# A nanobody interface with a HIT family protein from Neisseriales

The target was a protein from Neisseriales belonging to the histidine triad (HIT) family, and the sequence used may represent only one domain. The site examined consisted mainly of loops, with a few helical residues, near the amino terminus and in a later stretch of the chain.

Target sequence: MPIQADCPFCAIAAQAEHPAVMHQNEDWLCLPPLQQEAPGHTLLVSREHYASLQDAPAAIGAGLIGACQWLNRHFALALQSDGFNLLNANGDAAQQSVPHLHLHFLPRRIRDGINAWPKLPGTKNSIEPLPAKEA

The binder was a 119-residue nanobody with three binding loops, CDR1 to CDR3. Its residues were numbered sequentially along the chain, without an antibody numbering scheme.

Starting sequence: QVQLQESGGGLVQAGGSLRLSCAASGTTSDYNYSGWYRQAPGKQREWVAGITSNGRTGYADFVKGRFTISRDNAKNTVFLQMNSLKPEDTAVYYCNRFSIYGDKVEFPWGKGTQVTVSS

Modelled complex:
């Protein structure tokens, strides 16, 4: 994946009023979701190019929190959402698809059918009954 | 996979016009954004104009008022009408898309078309 000259996120971030950006602050851009499949799903993209979260300076953290708070208020009004998940993939094992720091903001509504928590095959995630005493 | 192909470049005198086309082929998919970028020799690729799926357009300051982006949905084609061209507009022009599908983000690029503006 090209990272600088061919990175569309960098090209978007270079323009103060790019049409793909629905909200931004000093360190972060919010890009609107495709409306047909996942209402309210928003990308939070770092303005500067960092490959992943571990490469980013702590100083951009306040901006991330601010953007999440803005999106939460925005979607509470626009979608009657009540809460959100924030998802971020870092590295190949986490299936990071783009080497430019971004997070997925997912507004939630009661009984929306989404389970954001992992379920690992073969793990003991249930309580099994104790075996009966042998006679 | 979507493939993008630019056309309509060429040599033009300063003050002239060109119309670039970006045709998409292959597996059709929705997209959030389609845009035009350019790269002059020795310079970084820079954004020129873009259009979103909901119809919002935007332009870099250096082309505002001279260039117009548009789309023909039936032909899956995005256009860049370039008027009042200047020698500074000389570059290879690339089109691009991006699409968000759950945890997947796609960024196909075209191969580029040369625009040369003589003084």
């Amino acid at each position: 994946m090209p990272i600088q000259a061919d990175c569309p996120f960098c090209a978007i971030a270079a323009q103060a009023e790019h049409p793909a950006v629905m909200h931004q602050n000093e360190d972060w851009l919010c890009l609107p979701p495709l409306q047909q499949e996942a209402p309210g799903h928003t990308l939070l993209v770092s303005r500067e190019h960092y490959a992943s979260l571990q490469d980013a300076p702590a100083a951009i953290g306040a901006g991330l929190i601010g953007a999440c708070q803005w999106l939460n208020r925005h979607f509470a009004l626009a979608l009657q959402s009540d809460g959100f998940n924030l998802l971020n993939a870092n590295g190949d094992a986490a299936q990071q698809s783009v080497p430019h720091l971004h997070l997925h903001f997912l507004p939630r509504r009661i009984r929306d059918g989404i389970n954001a928590w992992p379920k690992l095959p073969g793990t003991k995630n249930s309580i099994e009954p104790l075996p009966a005493k042998e006679a | 996979q979507v493939q993008l192909q630019e056309s309509g470049g060429g040599l033009v005198q300063a003050g002239g016009s060109l119309r670039l086309s970006c045709a998409a082929s292959g597996t059709t998919s929705d997209y959030n954004y389609s845009g035009w970028y350019r790269q002059a020799p020795g310079k970084q690729r820079e954004w020129v104009a873009g259009i979103t799926s909901n119809g919002r357009t935007g332009y870099a300051d250096f082309v505002k008022g001279r260039f117009t982006i548009s789309r023909d949905n039936a032909k899956n084609t995005v256009f860049l009408q370039m008027n009042s061209l200047k020698p500074e507009d000389t570059a290879v022009y690339y089109c691009n898309r991006f699409s968000i599908y759950g945890d997947k983000v796609e960024f196909p690029w075209g191969k580029g078309t040369q625009v040369t503006v003589s003084s």

All structures and binding effects described here, however plausible, were computed and not measured. Each variant was compared with the parent sequence, meaning the best design at that point. The starting design could not be placed reliably on the target, so its residues had no assignable contacts.

## CDR3 and the neighbouring loops

The variant F98L+I100R+G102L altered three CDR3 residues, none with a known partner. It was predicted to diminish binding and was discarded. Its placement was also uncertain, and the loss could not be traced to any one replacement.

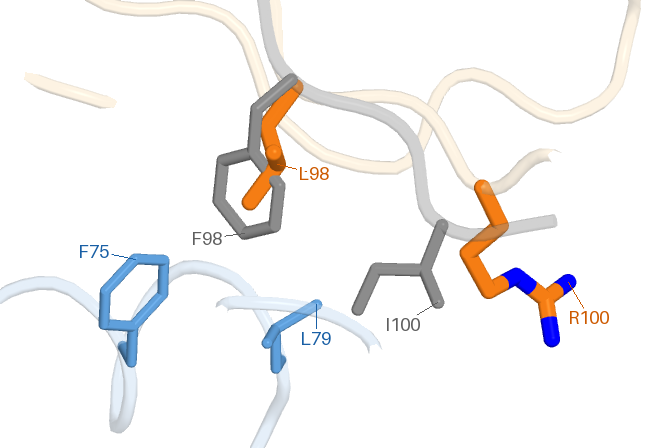
F98L+I100R near target Phe75 and Leu79, with the old binder laid onto the new pose; old side chains are gray, new ones orange and target residues blue. The close-ups each come from a single predicted structure, whose polar contacts are dashed; a bond that most other predictions lack is treated as absent in the text.

G58R put a long, charged side chain in place of a CDR2 glycine whose contacts were likewise unknown. The replacement was predicted to be harmful and was dropped. No reliable complex emerged to explain why.

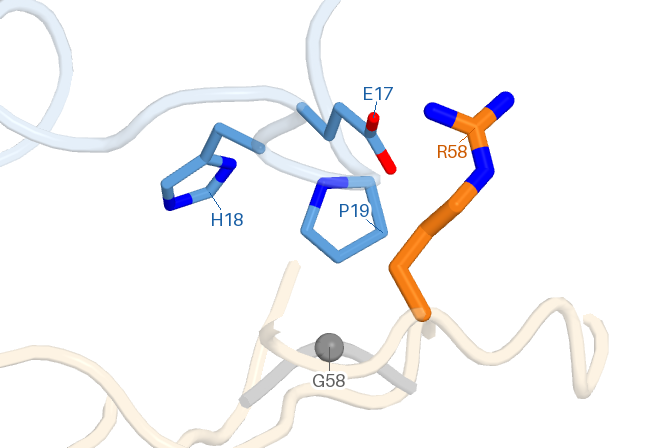
G58R with target Glu17, His18 and Pro19.

Y101N exchanged a CDR3 tyrosine, also without an assigned partner, for a small amide. The change was predicted to be harmless but brought no gain, so the parent sequence stood. Asn101 made no persistent contact with the target.

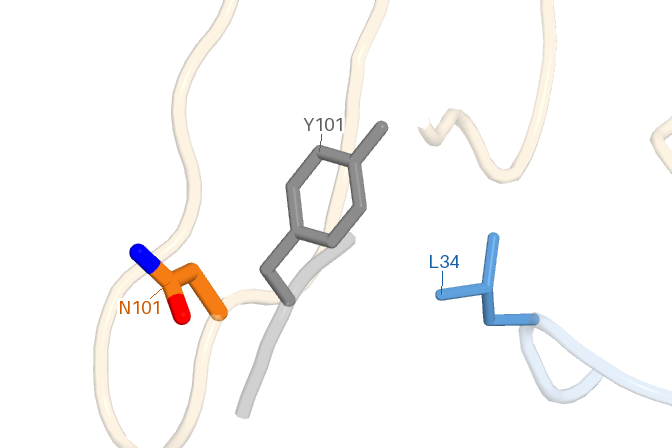
Y101N with target Leu34.

N32L+G50L+F98L introduced a leucine into each loop, at positions with no established contacts. Together these were predicted to diminish binding, and none was kept. The added hydrophobic side chains did not yield a well-defined complex.

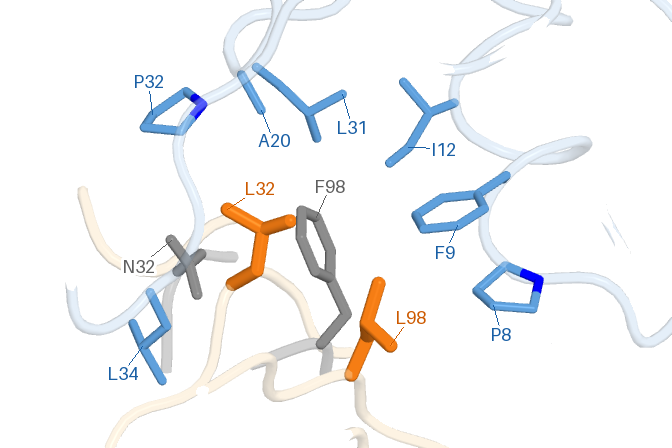
N32L+F98L with target Pro8, Phe9, Ile12, Ala20, Leu31, Pro32 and Leu34.

G102S+D103E lengthened two adjacent CDR3 residues, neither with a known partner, while preserving the negative charge. This pair was predicted to be harmful and was set aside. The binding mode remained unresolved, leaving no contacts to interpret.

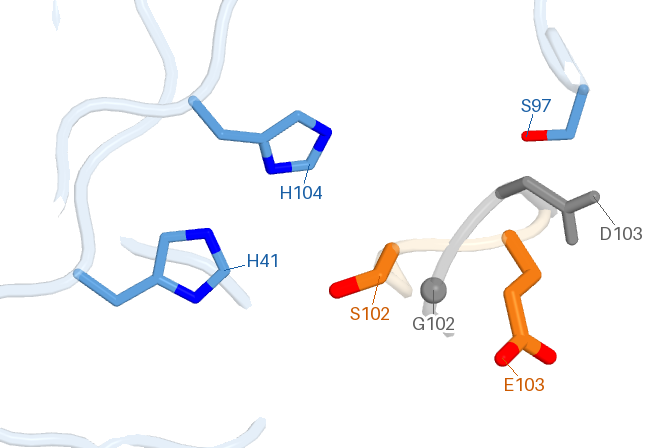
G102S+D103E near target His41, Ser97 and His104, with the old binder laid onto the new pose.

V105Y replaced a small, branched CDR3 residue of undetermined contacts with an aromatic one. It was predicted to boost binding and became the parent sequence. The nanobody now adopted a credible position, with Tyr105 resting against target Pro8, Ser97, Val98 and Pro99. A broad ring probably suited this surface because it could span prolines from two distant segments of the target chain, which valine would struggle to reach together.

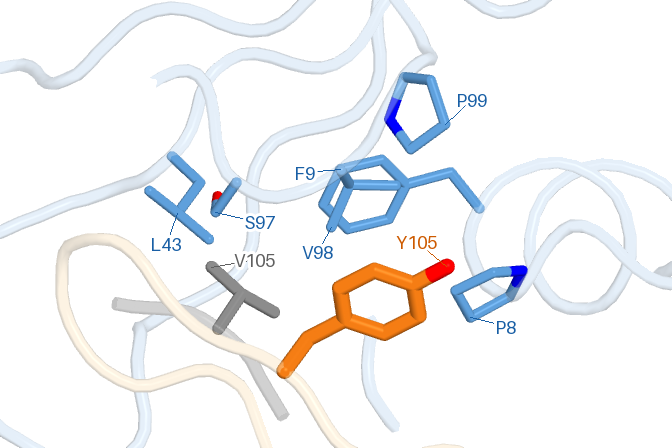
V105Y with target Pro8, Phe9, Leu43, Ser97, Val98 and Pro99.

## CDR1 and CDR2

Y31H+Y33M+R56K changed two CDR1 residues and one in CDR2. In the parent sequence, Tyr31 grazed target Leu34 and Tyr33 lay against target His18, while Arg56 contacted target Pro19 and hydrogen-bonded to the backbone of Pro19 and Val21. The combination was predicted to boost binding greatly, and all three replacements were carried forward.

His31 now packed against target Leu34 and Gln35, and Met33 reached Ile12, His18, Ala20 and Leu34. Lys56 retained only the interactions with Pro19. Elsewhere in the binder, Ser53 gained a hydrogen bond to the Leu34 backbone, and Phe98 and Ile100 closed on the same leucine. Binder Asp30 and Asn32 lost their packing there, and Asn32 also lost a hydrogen bond to the backbone of target Pro32. Flexible methionine may have fitted this largely nonpolar patch better than a rigid ring, although its contribution was not isolated.

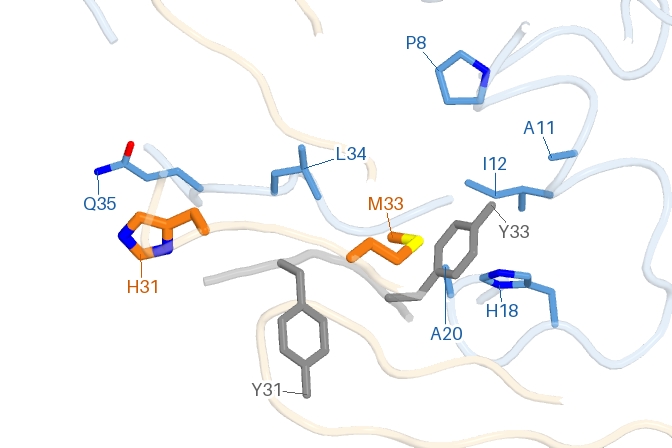
Y33M+Y31H with target Pro8, Ala11, Ile12, His18, Ala20, Leu34 and Gln35.

N32Y enlarged a CDR1 residue that by then only brushed target Leu34. The replacement was predicted to be helpful and entered the parent sequence. Tyr32 made similarly marginal contact, while binder His31 lost its packing against Leu34 and Met33 its packing against target His18. The contacts did not explain the gain; an effect on loop shape was one possibility.

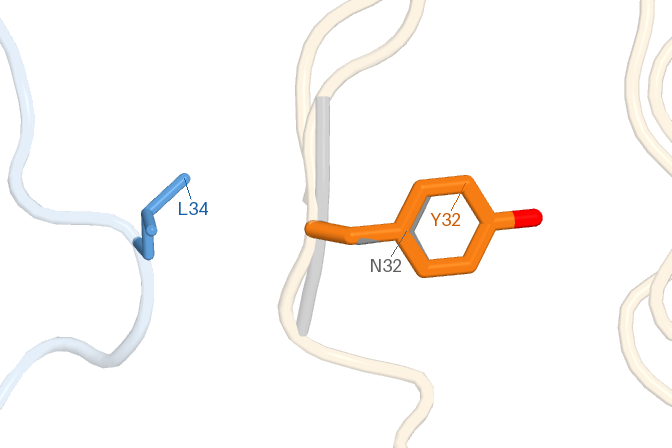
N32Y with target Leu34.

N54G removed a CDR2 side chain that had no lasting contact with the target. Predicted binding was essentially unchanged, and Asn54 was retained. Gly54 also stayed clear of the target, and although neighbouring Ser53 ceased to pack against target Leu34, that contact appeared dispensable.

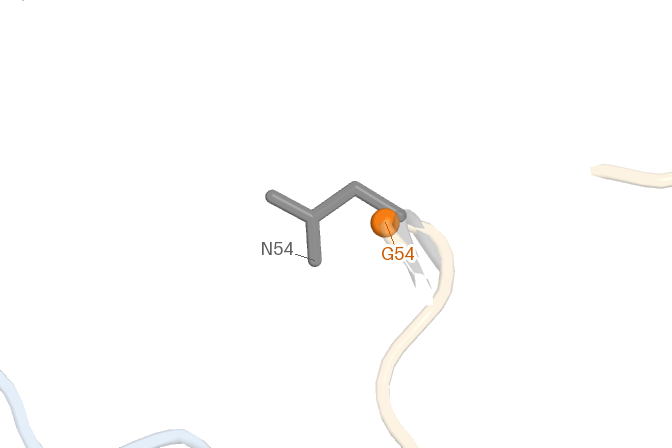
N54G, with no target residue close enough to be drawn.

H31Y restored the original CDR1 tyrosine where histidine had been lying against target Gln35. The reversion was predicted to diminish binding, so His31 stayed. Tyr31 touched both Leu34 and Gln35, showing that an extra contact need not improve a design. The smaller, more polar histidine may have been better accommodated beside the glutamine, though the contacts alone did not establish this.

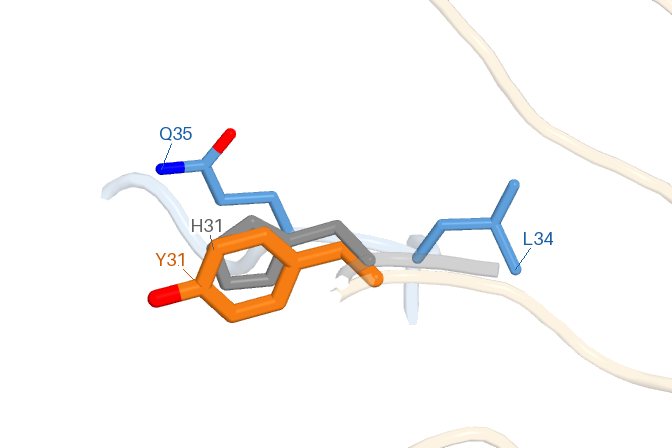
H31Y with target Leu34 and Gln35.

## The CDR3 face

Y105F removed the hydroxyl from the ring that covered target Pro8, Val98 and Pro99. This was predicted to be harmless, without offering an advantage, and tyrosine was kept. Phe105 covered the same three residues, suggesting that the earlier benefit of tyrosine came chiefly from its ring.

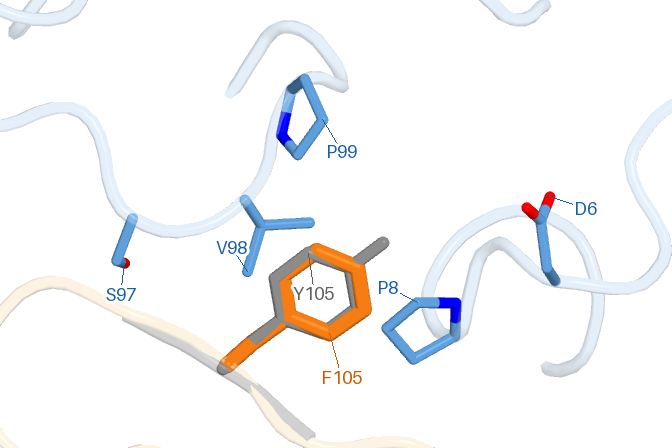
Y105F with target Asp6, Pro8, Ser97, Val98 and Pro99.

G102T+K104Q altered two CDR3 residues that each made only glancing contact with target Ser97. The pair was predicted to be severely harmful and was rejected. The nanobody could no longer be positioned with confidence. Glycine permits backbone angles that are unfavourable for other residues, and every variant that replaced Gly102 fared worse, so the loop may have needed that freedom. Gly102 was never changed alone, however, and the lost charge of Lys104 could also have mattered.

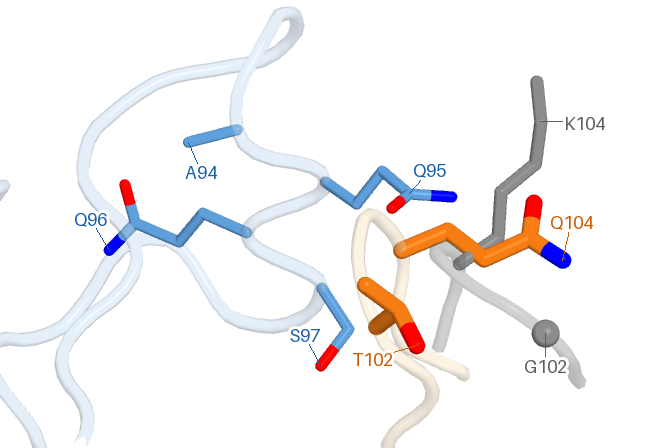
G102T+K104Q near target Ala94, Gln95, Gln96 and Ser97, with the variant laid onto the earlier design's pose.

F98V shortened a CDR3 side chain that sat against target Pro8, Phe9, Leu34 and Val98. On its own, this replacement was predicted to diminish binding sharply, and Phe98 was preserved. The variant had no dependable binding mode. Valine was probably too short to bridge these nonpolar residues from three separate segments of the target. The two earlier variants containing F98L were consistent with a need for the larger ring, although both carried other changes.

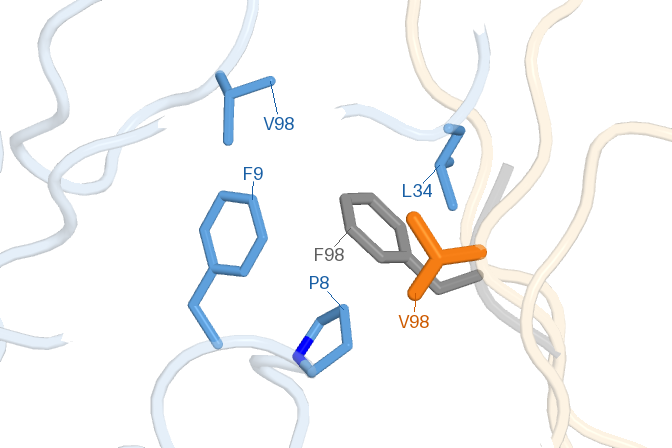
F98V with target Pro8, Phe9, Leu34 and Val98.

## CDR2 and nearby positions

K56N substituted a short, neutral amide for the CDR2 lysine lying against target Pro19. The predicted effect on binding was negligible, and the parent sequence kept Lys56. Asn56 only skimmed Pro19, and binder Ser53 lost its packing against target Leu34. Neither length nor positive charge seemed essential at position 56.

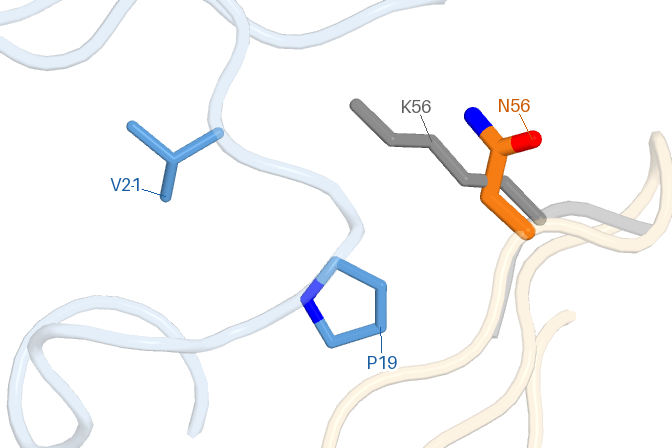
K56N with target Pro19 and Val21.

T57S+Y101R combined a CDR2 replacement with one in CDR3. Thr57 had been at the fringe of target Pro19, and Tyr101 had no stable partner. The variant was predicted to boost binding and was adopted as the parent sequence. Ser57 remained peripheral and Arg101 formed no persistent contact, so the interface offered no direct explanation, and neither replacement could be credited separately.

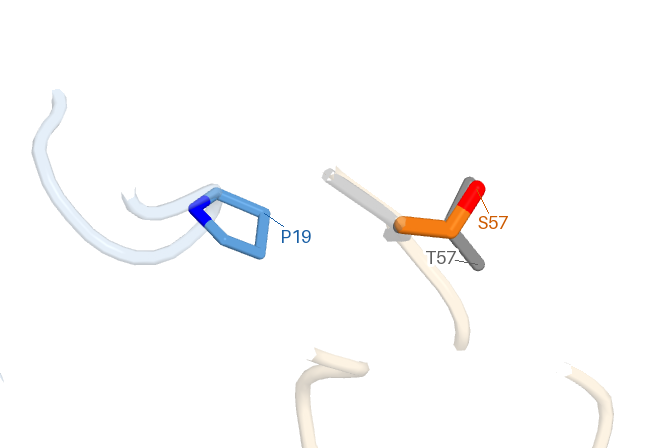
T57S with target Pro19.

Y32F+I51L made conservative changes in CDR1 and CDR2, where Tyr32 lightly touched target Leu34 and Ile51 lightly touched target Pro19. The pair was predicted to leave binding about the same and was not adopted. Phe32 still grazed Leu34, whereas Leu51 had no steady contact. Binder Met33 traded target Ala20 and Leu34 for His18, and binder Lys104 gained a salt bridge to target Asp92. These gains and losses may have offset one another.

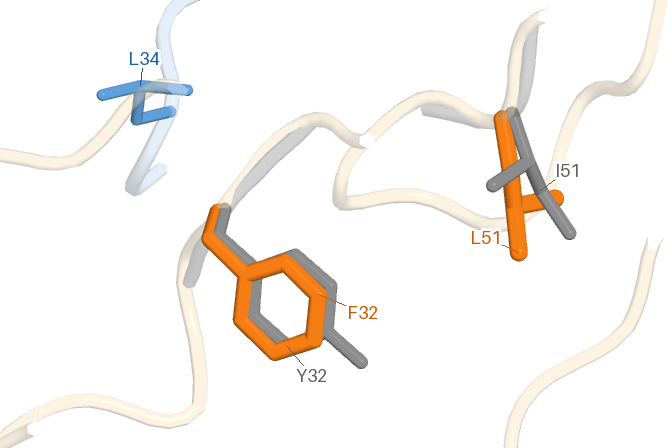
Y32F+I51L with target Leu34.

## The interface as a whole

The best design carried Y31H+N32Y+Y33M+R56K+T57S+Y101R+V105Y. It was predicted to bind far better than the starting nanobody, and its modelled interface was well defined.

Final sequence: QVQLQESGGGLVQAGGSLRLSCAASGTTSDHYMSGWYRQAPGKQREWVAGITSNGKSGYADFVKGRFTISRDNAKNTVFLQMNSLKPEDTAVYYCNRFSIRGDKYEFPWGKGTQVTVSS

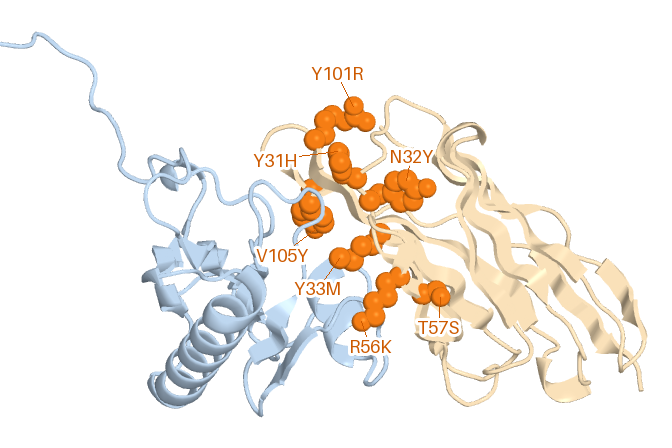
The whole final complex, with the target pale blue, the binder pale orange and side chains that differ from the start shown as orange spheres.

The predictions favoured large aromatic side chains on the nonpolar surface around target Pro8. Binder Phe98 joined Pro8, Phe9, Leu34 and Val98, while position 105 covered Pro8, Val98 and Pro99 about equally well with tyrosine or phenylalanine. Tyr105 also hydrogen-bonded to the backbone of target Asp6 in the final model. Binder Phe107 lay against Asp6, Cys7, Pro8 and Ala11, and binder Asp103 against Gln95, but neither was tested alone.

Target Leu34 formed a second centre, surrounded by binder His31, Met33, Ser53, Phe98 and Ile100, with Ser53 bonding to its backbone. Here the predictions favoured histidine over tyrosine at position 31 and tyrosine over asparagine at position 32, while Met33 belonged to the combination with the largest predicted gain. Around target Pro19, binder Trp47, Thr52 and Lys56 supplied further packing. Framework Lys64 formed a salt bridge with target Glu17, which also lay close to the like-charged binder Asp61; these framework residues were never varied.

Positions 54 and 56 tolerated smaller residues, and Ser57 and Arg101 were favoured as a pair. The predictions argued against shrinking Phe98, restoring Tyr31 and altering Gly102 together with its neighbours, and arginine at position 58 was unfavourable in the starting design. Overall, they favoured a binder that kept aromatic rings at positions 98 and 105, enclosed target Leu34 and retained the glycine in CDR3.